Biochemist: The target is Escherichia coli elongation factor Ts: AEITASLVKELRERTGAGMMDCKKALTEANGDIELAIENMRKSGAIKAAKKAGNVAADGVIKTKIDGNYGIILEVNCQTDFVAKDAGFQAFADKVLDAAVAGKITDVEVLKAQFEEERVALVAKIGENINIRRVAALEGDVLGSYQHGARIGVLVAAKGADEELVKHIAMHVAASKPEFIKPEDVSAEVVEKEYQVQLDIAMQSGKPKEIAEKMVEGRMKKFTGEVSLTGQPFVMEPSKTVGQLLKEHNAEVTGFIRFEVGEGIEKVETDFAAEVAAMSKQS

The starting design is a 93-residue minibinder: GLEELEREAKRHKRAEDRYRFRRAMRQMDPEIADDLLREFGLPLLSDDGADDLDEIFDAIFDRMPEDEFEEFMAELERRNEKWEKALEEEARQ

Here is the predicted structure of the unmutated complex.
Amino acid sequence: AEITASLVKELRERTGAGMMDCKKALTEANGDIELAIENMRKSGAIKAAKKAGNVAADGVIKTKIDGNYGIILEVNCQTDFVAKDAGFQAFADKVLDAAVAGKITDVEVLKAQFEEERVALVAKIGENINIRRVAALEGDVLGSYQHGARIGVLVAAKGADEELVKHIAMHVAASKPEFIKPEDVSAEVVEKEYQVQLDIAMQSGKPKEIAEKMVEGRMKKFTGEVSLTGQPFVMEPSKTVGQLLKEHNAEVTGFIRFEVGEGIEKVETDFAAEVAAMSKQS
Amino acid sequence: GLEELEREAKRHKRAEDRYRFRRAMRQMDPEIADDLLREFGLPLLSDDGADDLDEIFDAIFDRMPEDEFEEFMAELERRNEKWEKALEEEARQ
């Protein structure tokens, strides 16, 4: 059967697929648009399966606040070119909106809900795509900050206005605190660092009592450096964030910072391509 | 070192060209795309039932200097624009 322009246009509108895939599918289905759609789903799944092993360490961080509830989301792709792609961005926004509306904090629920759309997008774009992680934050006042597409922060506070919470979020993005307060640093982390510092101090040959006092000072510095309230405020380094909060009679009750690709090794996709290229040259 | 930065720049450029190629090709009529591929002496979409544009791109990248690749991409875009205009006119009828 002859494949008309109207039929191709209709398939594109219904599937969002590129012209090449639409025309191939209609040709193979002999103009039967419903059969073409079914076949495109099958071929798209095969294409997505081929990409599933590719390391996806790029992508975006998305945040959204709805009243006293906020969601932060990471969606990955393989390259910064796809990270900027309008289709990828729209997909990430759709996942984010669903997470906010449903108050979904289990990433497996989001993955299941969007799997068909993810597969279709992988088939269209040609890169592996992963809904990696989602987290929620609740509080009296929420603020957010995004540094480009790659870093996102949510902050929850009591006694703060929106401007203060946003400034704290900007600080978190830049300074990467791991804890809210020094006393929140886990016993395991404290013990490990204490032993490292004690070993260093004892190597200097100082009396044990002197070494222990040195370690006490170093531990206070350590716990302050990794904690939000102990860090110099990035906008006014002469005061700590703790002092800033006290001046405003405010308390941070939680924060979440995501950075694209944290904990993912980016090199493997490029390494495999490099090895293949080297093999062809020999 | 400097050698690592140069290799990363080359990988990034290749990734950019691959993205450009995939995006452009997916908008093409496959017959028009094959005509252009044939004119440049490249593997055809119709050969061996190729489903992955990455395989075609890899063949292009291994065979084609950068200036010839840009000529290919410019011609691809030109033919696609002409075809899209014709398609829109036909669909209105």
């Amino acid at each position: 059967a002859e494949i008309t322009a109207s039929l191709v246009k209709e398939l594109r509108e219904r599937t969002g697929a590129g012209m090449m895939d639409c025309k191939k599918a209609l040709t193979e289905a002999n103009g039967d648009i419903e059969l073409a759609i079914e076949n495109m789903r099958k071929s798209g799944a095969i294409k997505a399966a081929k990409k599933a092993g590719n390391v996806a360490a790029d992508g975006v961080i998305k945040t959204k606040i709805d009243g006293n509830y906020g969601i932060i989301l990471e969606v990955n792709c393989q390259t910064d070119f796809v990270a900027k792609d309008a289709g990828f961005q729209a997909f990430a926004d759709k996942v984010l909106d669903a997470a906010v509306a449903g108050k979904i904090t289990d990433v497996e629920v989001l993955k299941a809900q969007f799997e068909e759309e993810r597969v279709a997008l992988v088939a269209k774009i040609g890169e592996n795509i992963n809904i990696r992680r989602v987290a929620a934050l609740e509080g009296d006042v929420l603020g957010s900050y995004q540094h480009g597409a790659r870093i996102g922060v949510l902050v929850a506070a009591k006694g703060a206005d929106e401007e203060l919470v946003k400034h704290i979020a900007m600080h978190v993005a830049a300074s990467k605190p791991e804890f809210i307060k020094p006393e929140d640093v886990s016993a395991e982390v404290v013990e490990k660092e204490y032993q490292v510092q004690l070993d260093i101090a004892m190597q200097s040959g100082k009396p044990k009592e002197i070494a222990e006092k040195m370690v006490e000072g170093r531990m206070k510095k350590f716990t302050g450096e990794v904690s939000l309230t102990g860090q110099p405020f990035v906008m006014e380094p002469s005061k700590t964030v703790g002092q800033l909060l006290k001046e405003h009679n405010a308390e941070v009750t939680g924060f979440i910072r995501f950075e694209v690709g944290e904990g993912i090794e980016k090199v493997e996709t490029d390494f495999a391509a490099e090895v293949a290229a080297m093999s062809k040259q020999s | 070192g400097l050698e690592e930065l140069e290799r990363e720049a080359k990988r990034h450029k290749r990734a950019e060209d691959r993205y450009r190629f995939r995006r452009a090709m997916r908008q093409m009529d496959p017959e028009i795309a094959d005509d252009l591929l044939r004119e440049f002496g490249l593997p055809l979409l119709s050969d061996d039932g190729a489903d992955d544009l990455d395989e075609i791109f890899d063949a292009i990248f291994d065979r084609m200097p950068e200036d010839e690749f840009e000529e290919f991409m410019a011609e691809l875009e030109r033919r696609n624009e002409k075809w899209e205009k014709a398609l829109e006119e036909e669909a209105r009828q």

How does it sit?

Structural biologist: Every structure and effect on binding here comes from computation rather than experiment. The binder's first helix lays His12, Ala15, Glu16 and Tyr19 against target Phe81, while its Arg23 forms a salt bridge with target Asp85. Binder Arg26 and Met28 make backbone hydrogen bonds to the target's Met19–Met20 segment, and binder Pro30, Leu45 and Leu53 gather around that Met20. The fourth helix reaches target Met19 and Ala5. This design is our first reference.

Biochemist: What happens with Glu16Ser, Arg26Val, Met28Val and Pro30Tyr?

Structural biologist: That is a far poorer predicted binder, with no reliable placement on the target. Valine's branching may distort the backbone that bonds to target Met19 and Met20, or tyrosine may not fit where proline meets target Met20 and Lys23. No single edit can be blamed.

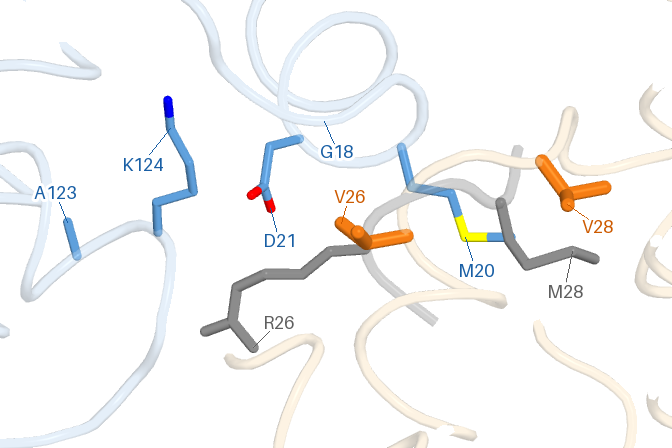
Arg26Val and Met28Val near target Met20, Asp21 and Lys124, with old side chains gray, new ones orange and target residues blue. Throughout, dashed lines are the polar contacts of just the one model drawn; the text counts only contacts that most of the models share.

Biochemist: And Tyr19Phe, Asp29Val, Ala50Val and Asp58Gln?

Structural biologist: The variant underperforms badly in silico, and its pose is uncertain. The edits remove the binder hydroxyl that bonds to target Asp85 and the loop carboxylate paired with target Lys23. Those losses are plausible causes, since binder positions 50 and 58 have no stable contact to lose.

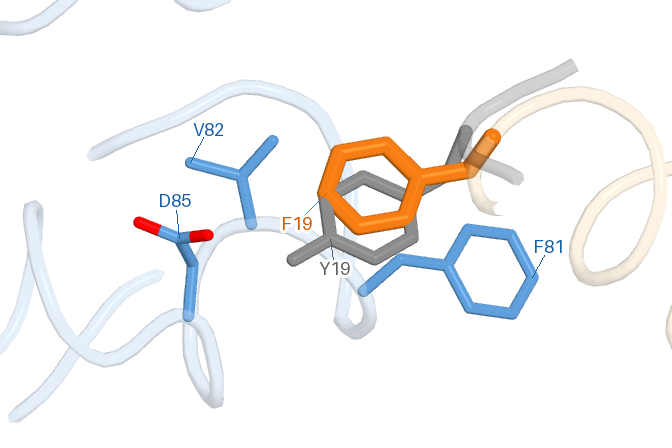
Tyr19Phe beside target Phe81, Val82 and Asp85.

Biochemist: What about His12Tyr, Gln27Ile, Ala50Glu and Asp52Glu?

Structural biologist: Again a much poorer predicted binder, without a trustworthy pose. Of the original residues, only His12 is really engaged, bonding to target Asp80 and leaning on Phe81. A longer tyrosine might spoil that fit, though the trial doesn't isolate it.

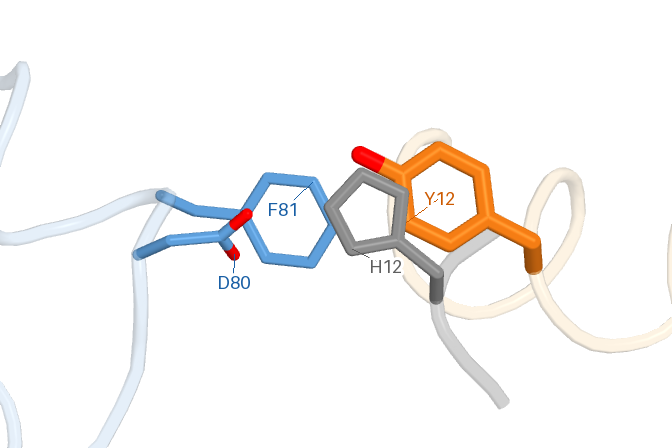
His12Tyr beside target Asp80 and Phe81.

Biochemist: How do Arg23Lys, Asp51Leu, Asp54Glu and Leu87Thr fare?

Structural biologist: Together they underperform the reference in silico. The new lysine keeps the bridge to target Asp85, the leucine still only grazes target Lys24, and the glutamate pairs with target Lys51. In the fourth helix, Thr87 gains a hydrogen bond to target Lys9, but binder Glu90 and Ala91 come off target Ala5. Perhaps the added polar contacts cannot repay the lost packing.

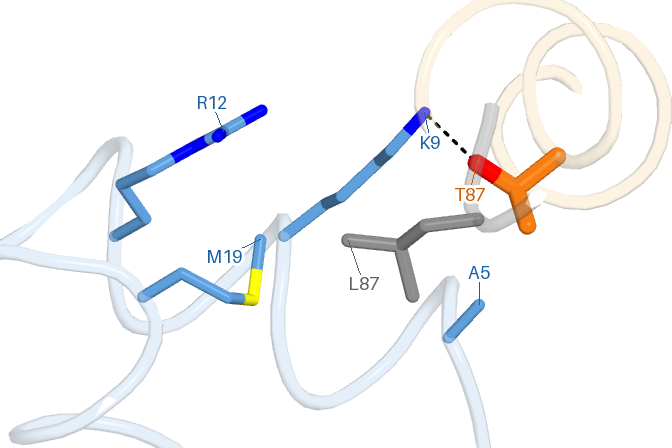
Leu87Thr among target Ala5, Lys9, Arg12 and Met19.

Biochemist: What does Leu87Phe do alone?

Structural biologist: It gives a better predicted binder and becomes the reference. Where leucine reaches only target Ala5, phenylalanine also contacts Val8, Lys9 and Met19. The larger ring probably covers this mostly nonpolar patch more fully. Elsewhere, binder Ala91 gains target Lys9 and binder Leu53 gains target Asp21 and Lys24, although binder Asp29 loses its packing against target Lys23.

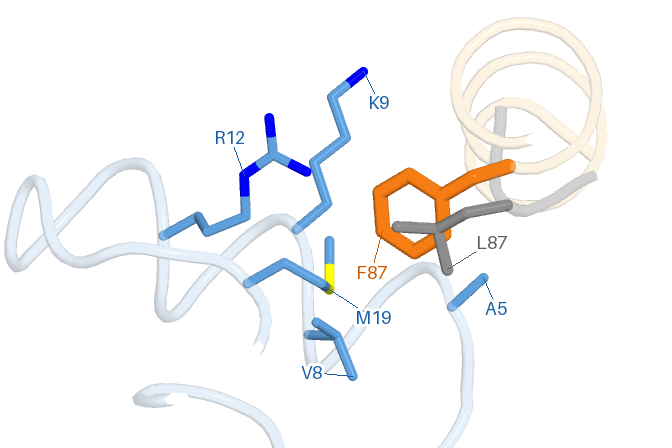
Leu87Phe among target Ala5, Val8, Lys9, Arg12 and Met19.

Biochemist: And Met28Thr, in the loop after the first helix?

Structural biologist: Predicted binding is about the same, so methionine stays. In the current reference it only brushes target Met19 and Met20, as does threonine. Its hydrogen bond in the starting design uses the backbone, which may explain why the side chain matters little.

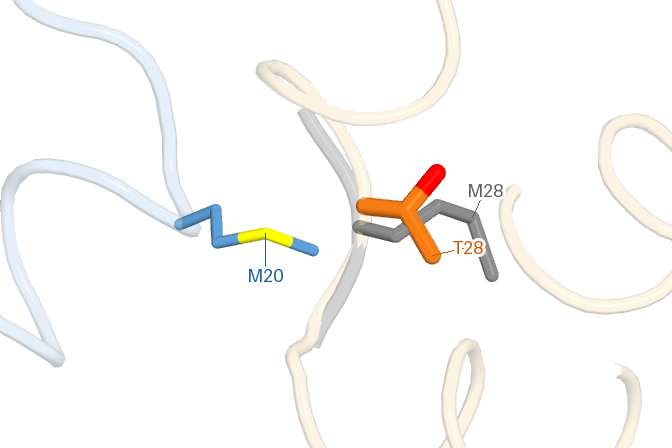
Met28Thr near target Met20.

Biochemist: What comes of Arg26Met, near the first helix's end?

Structural biologist: A poorer predicted binder. Methionine keeps the backbone bonds, touches target Lys124 and removes a positive charge near target Lys47, but gives up arginine's salt bridge with target Asp21. Binder Tyr19 also loses its bond to target Asp85, and some packing on target Phe81 and Met20 goes. New contacts from binder Arg22 apparently don't compensate, suggesting that Arg26 helps seat the helix.

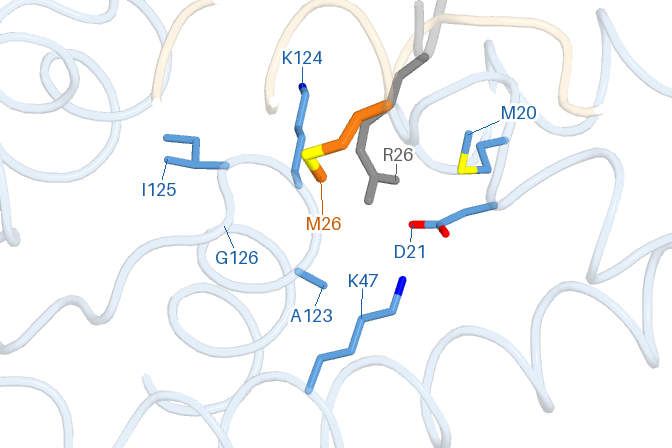
Arg26Met among target Met20, Asp21, Lys47 and Lys124.

Biochemist: How about Ala15Glu, Glu16Lys, Leu45Val and Asp54Asn?

Structural biologist: This set outperforms the reference in silico, and all four edits carry forward. Binder positions 15 and 16 still rest on target Phe81, and position 45 on target Met20. In the third helix, Asn54 gives up a salt bridge with target Lys47 and merely skims target residues 123 to 126. Meanwhile binder Arg26 is no longer close to that lysine's like charge and settles against target Asp21 and Lys124. That may help, but no edit earns individual credit.

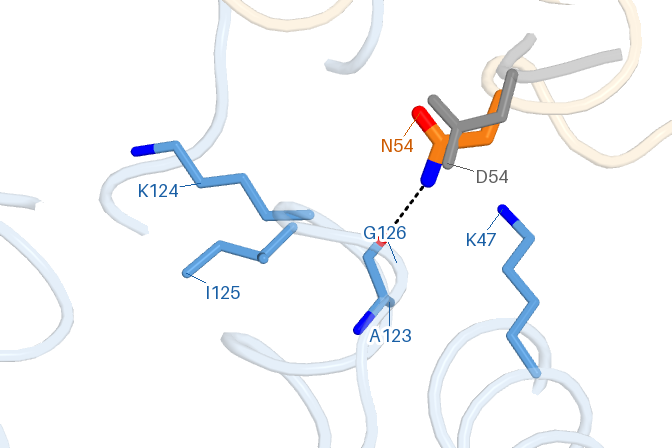
Asp54Asn near target Lys47 and Ala123 through Gly126.

Biochemist: What about Glu89Ala, in the fourth helix?

Structural biologist: It is level with the reference in silico and isn't kept. Neither side chain holds a contact with the target, so the charge seems dispensable.

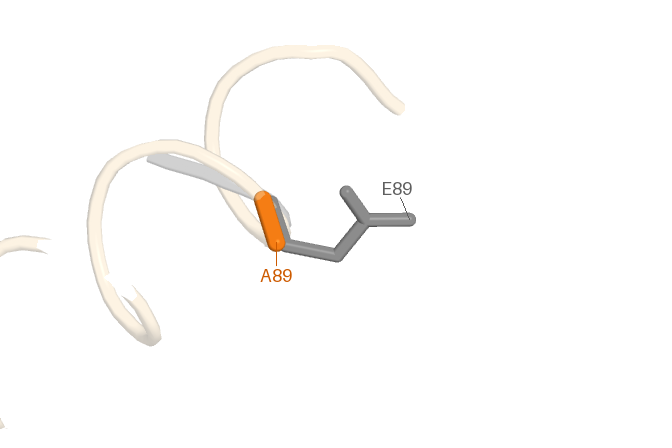
Glu89Ala, with no target residue close enough to draw.

Biochemist: And Lys13Arg, in the first helix?

Structural biologist: No real change in predicted binding, and the reference stands. Although it neighbors binder His12, this position engages the target with neither residue.

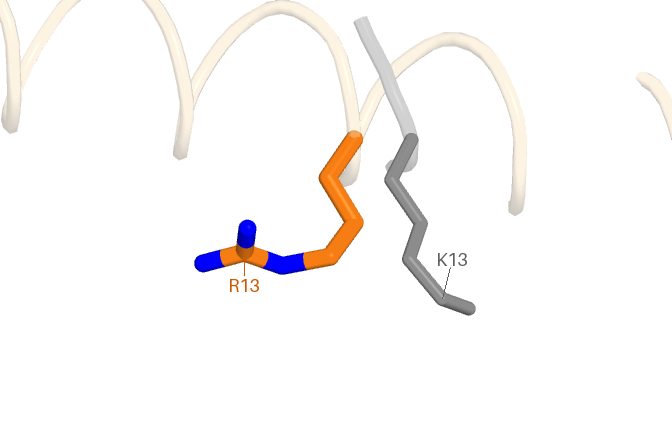
Lys13Arg, with no target residue in drawing range.

Biochemist: What does Lys10Arg do?

Structural biologist: It performs about equally in silico and is left behind. One positive side chain replaces another on the first helix, with no lasting target contact before or after.

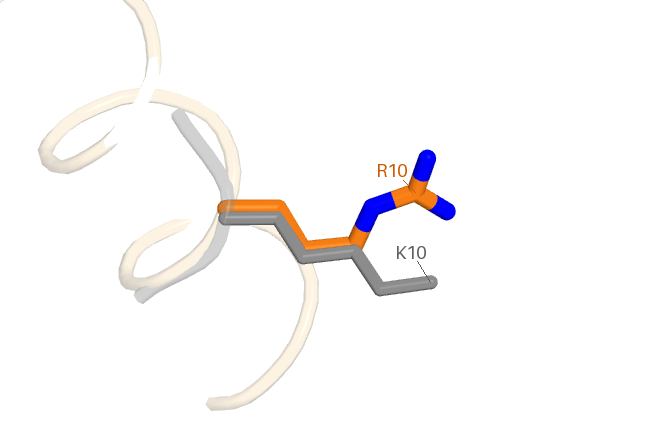
Lys10Arg, without any target residue near enough to show.

Biochemist: How do Glu15Gln, Arg22Met, Gln27Glu and Glu84Gln compare?

Structural biologist: They make a comparable predicted binder, so none is adopted. Target Arg12 swaps salt-bridge partners, losing binder Glu84 on the fourth helix and gaining Glu27 on the first. Binder Gln15 adds target Thr79 to its Phe81 contact, while Met22 loses arginine's faint touch on target Ile125 and Gly126. Gains and losses may cancel.

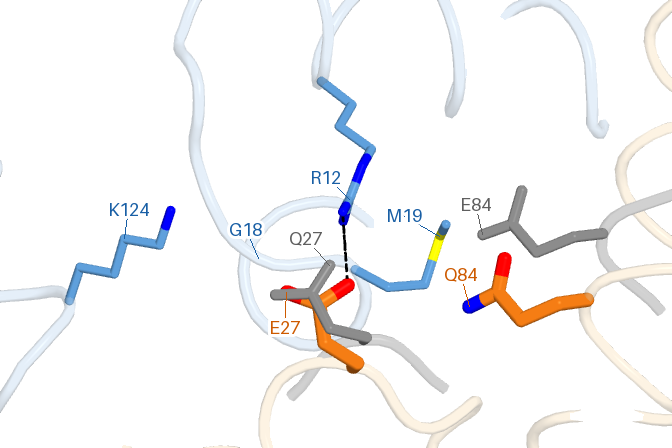
Gln27Glu and Glu84Gln near target Arg12, Gly18, Met19 and Lys124.

Biochemist: And Lys16Arg, Pro30Leu, Ala33Val and Glu55Pro?

Structural biologist: In silico, that combination underperforms by a wide margin. Binder Arg16 stays on target Phe81. In the second helix, Leu30 and Val33 both meet target Met20, but position 30 loses target Lys23. Binder Val45 comes off Met20, and binder Leu53 off target Asp21 and Lys24. The larger residues may crowd the cluster, or Pro55, lacking a backbone amide hydrogen, may disturb the third helix. The trial cannot separate these possibilities.

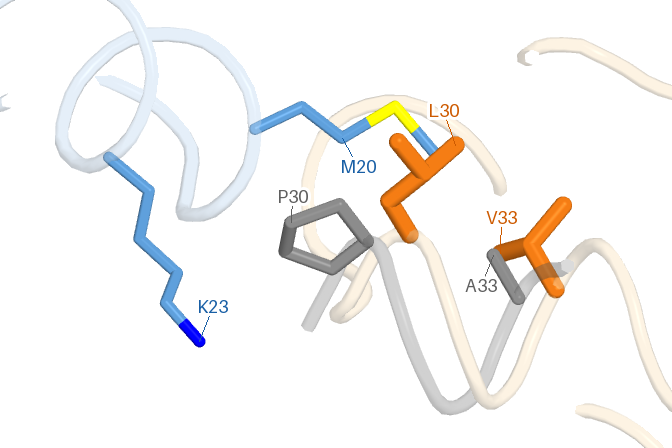
Pro30Leu and Ala33Val beside target Met20 and Lys23.

Biochemist: What happens with Glu81Ala?

Structural biologist: Predicted binding hardly moves, and glutamate stays. This fourth-helix position has no persistent contact with the target in either form.

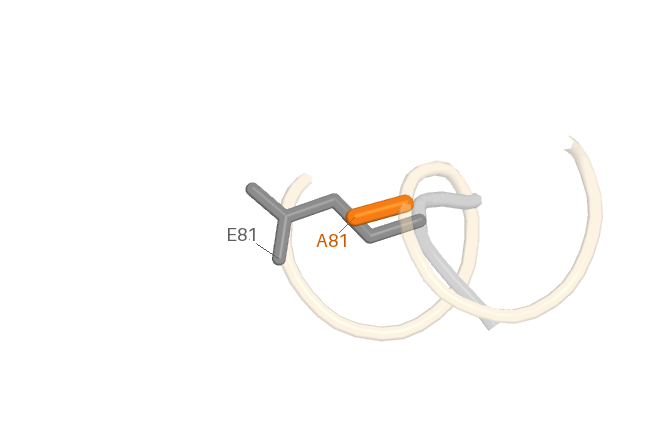
Glu81Ala, with no target residue close enough to appear.

Biochemist: And Trp83Asn, on the same helix?

Structural biologist: It roughly matches the reference in silico and isn't retained. Tryptophan lies against target Met19, which asparagine scarcely reaches. Binder Phe87 gains contact with target Arg12, which might compensate, but the contacts don't fully explain why losing so large a ring costs so little.

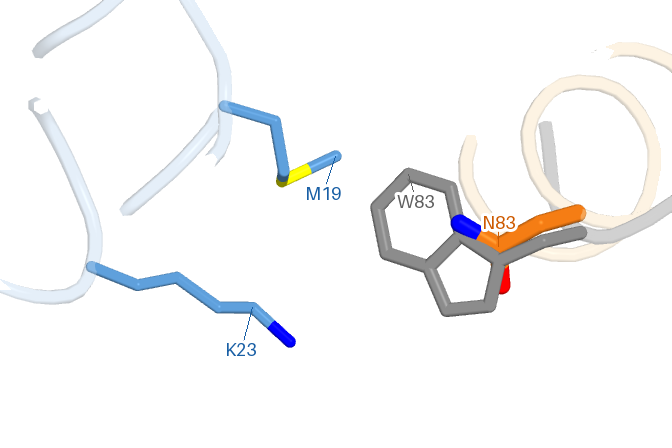
Trp83Asn near target Met19 and Lys23.

Biochemist: Which design is best overall?

Structural biologist: The one carrying Ala15Glu, Glu16Lys, Leu45Val, Asp54Asn and Leu87Phe. It is a better predicted binder than the start, with a confidently modelled interface: GLEELEREAKRHKREKDRYRFRRAMRQMDPEIADDLLREFGLPLVSDDGADDLNEIFDAIFDRMPEDEFEEFMAELERRNEKWEKAFEEEARQ

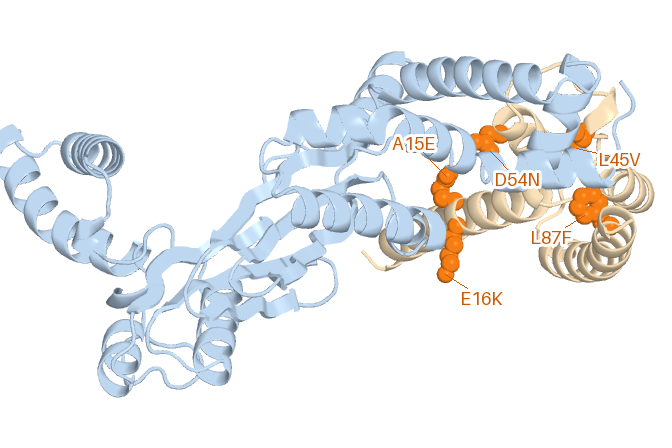
The final complex, with the target pale blue, the binder pale orange and side chains that differ from the start as orange spheres.

Biochemist: So what does this target want from a binder?

Structural biologist: Most clearly, the predictions favor a large nonpolar ring at binder position 87, spanning target Ala5, Val8, Lys9 and Met19. They also prefer arginine to methionine at binder position 26, where the side chain pairs with target Asp21 while the backbone bonds to Met19 and Met20. Single edits support both preferences.

The rest leans on grouped edits and modelled contacts. These favor keeping binder His12 and Tyr19, rings that flank target Phe81 and hydrogen-bond to Asp80 and Asp85. They favor complementary charges, with binder Arg23 facing target Asp85, binder Asp29 facing target Lys23, and binder glutamates near target Lys9 and Arg12. Target Met20 sits in a nonpolar cradle of binder Pro30, Val45, Leu53 and Phe57. The binder's Glu15, Lys16, Val45 and Asn54 are favored only as a set.

The predictions caution against adding bulk around target Met20, putting proline in the binder's third helix, or removing the binder's polar partners for target Asp21, Lys23 and Asp85. They show little to gain from the edits tried at binder positions 10, 13, 81 and 89, which lack stable contact with the target.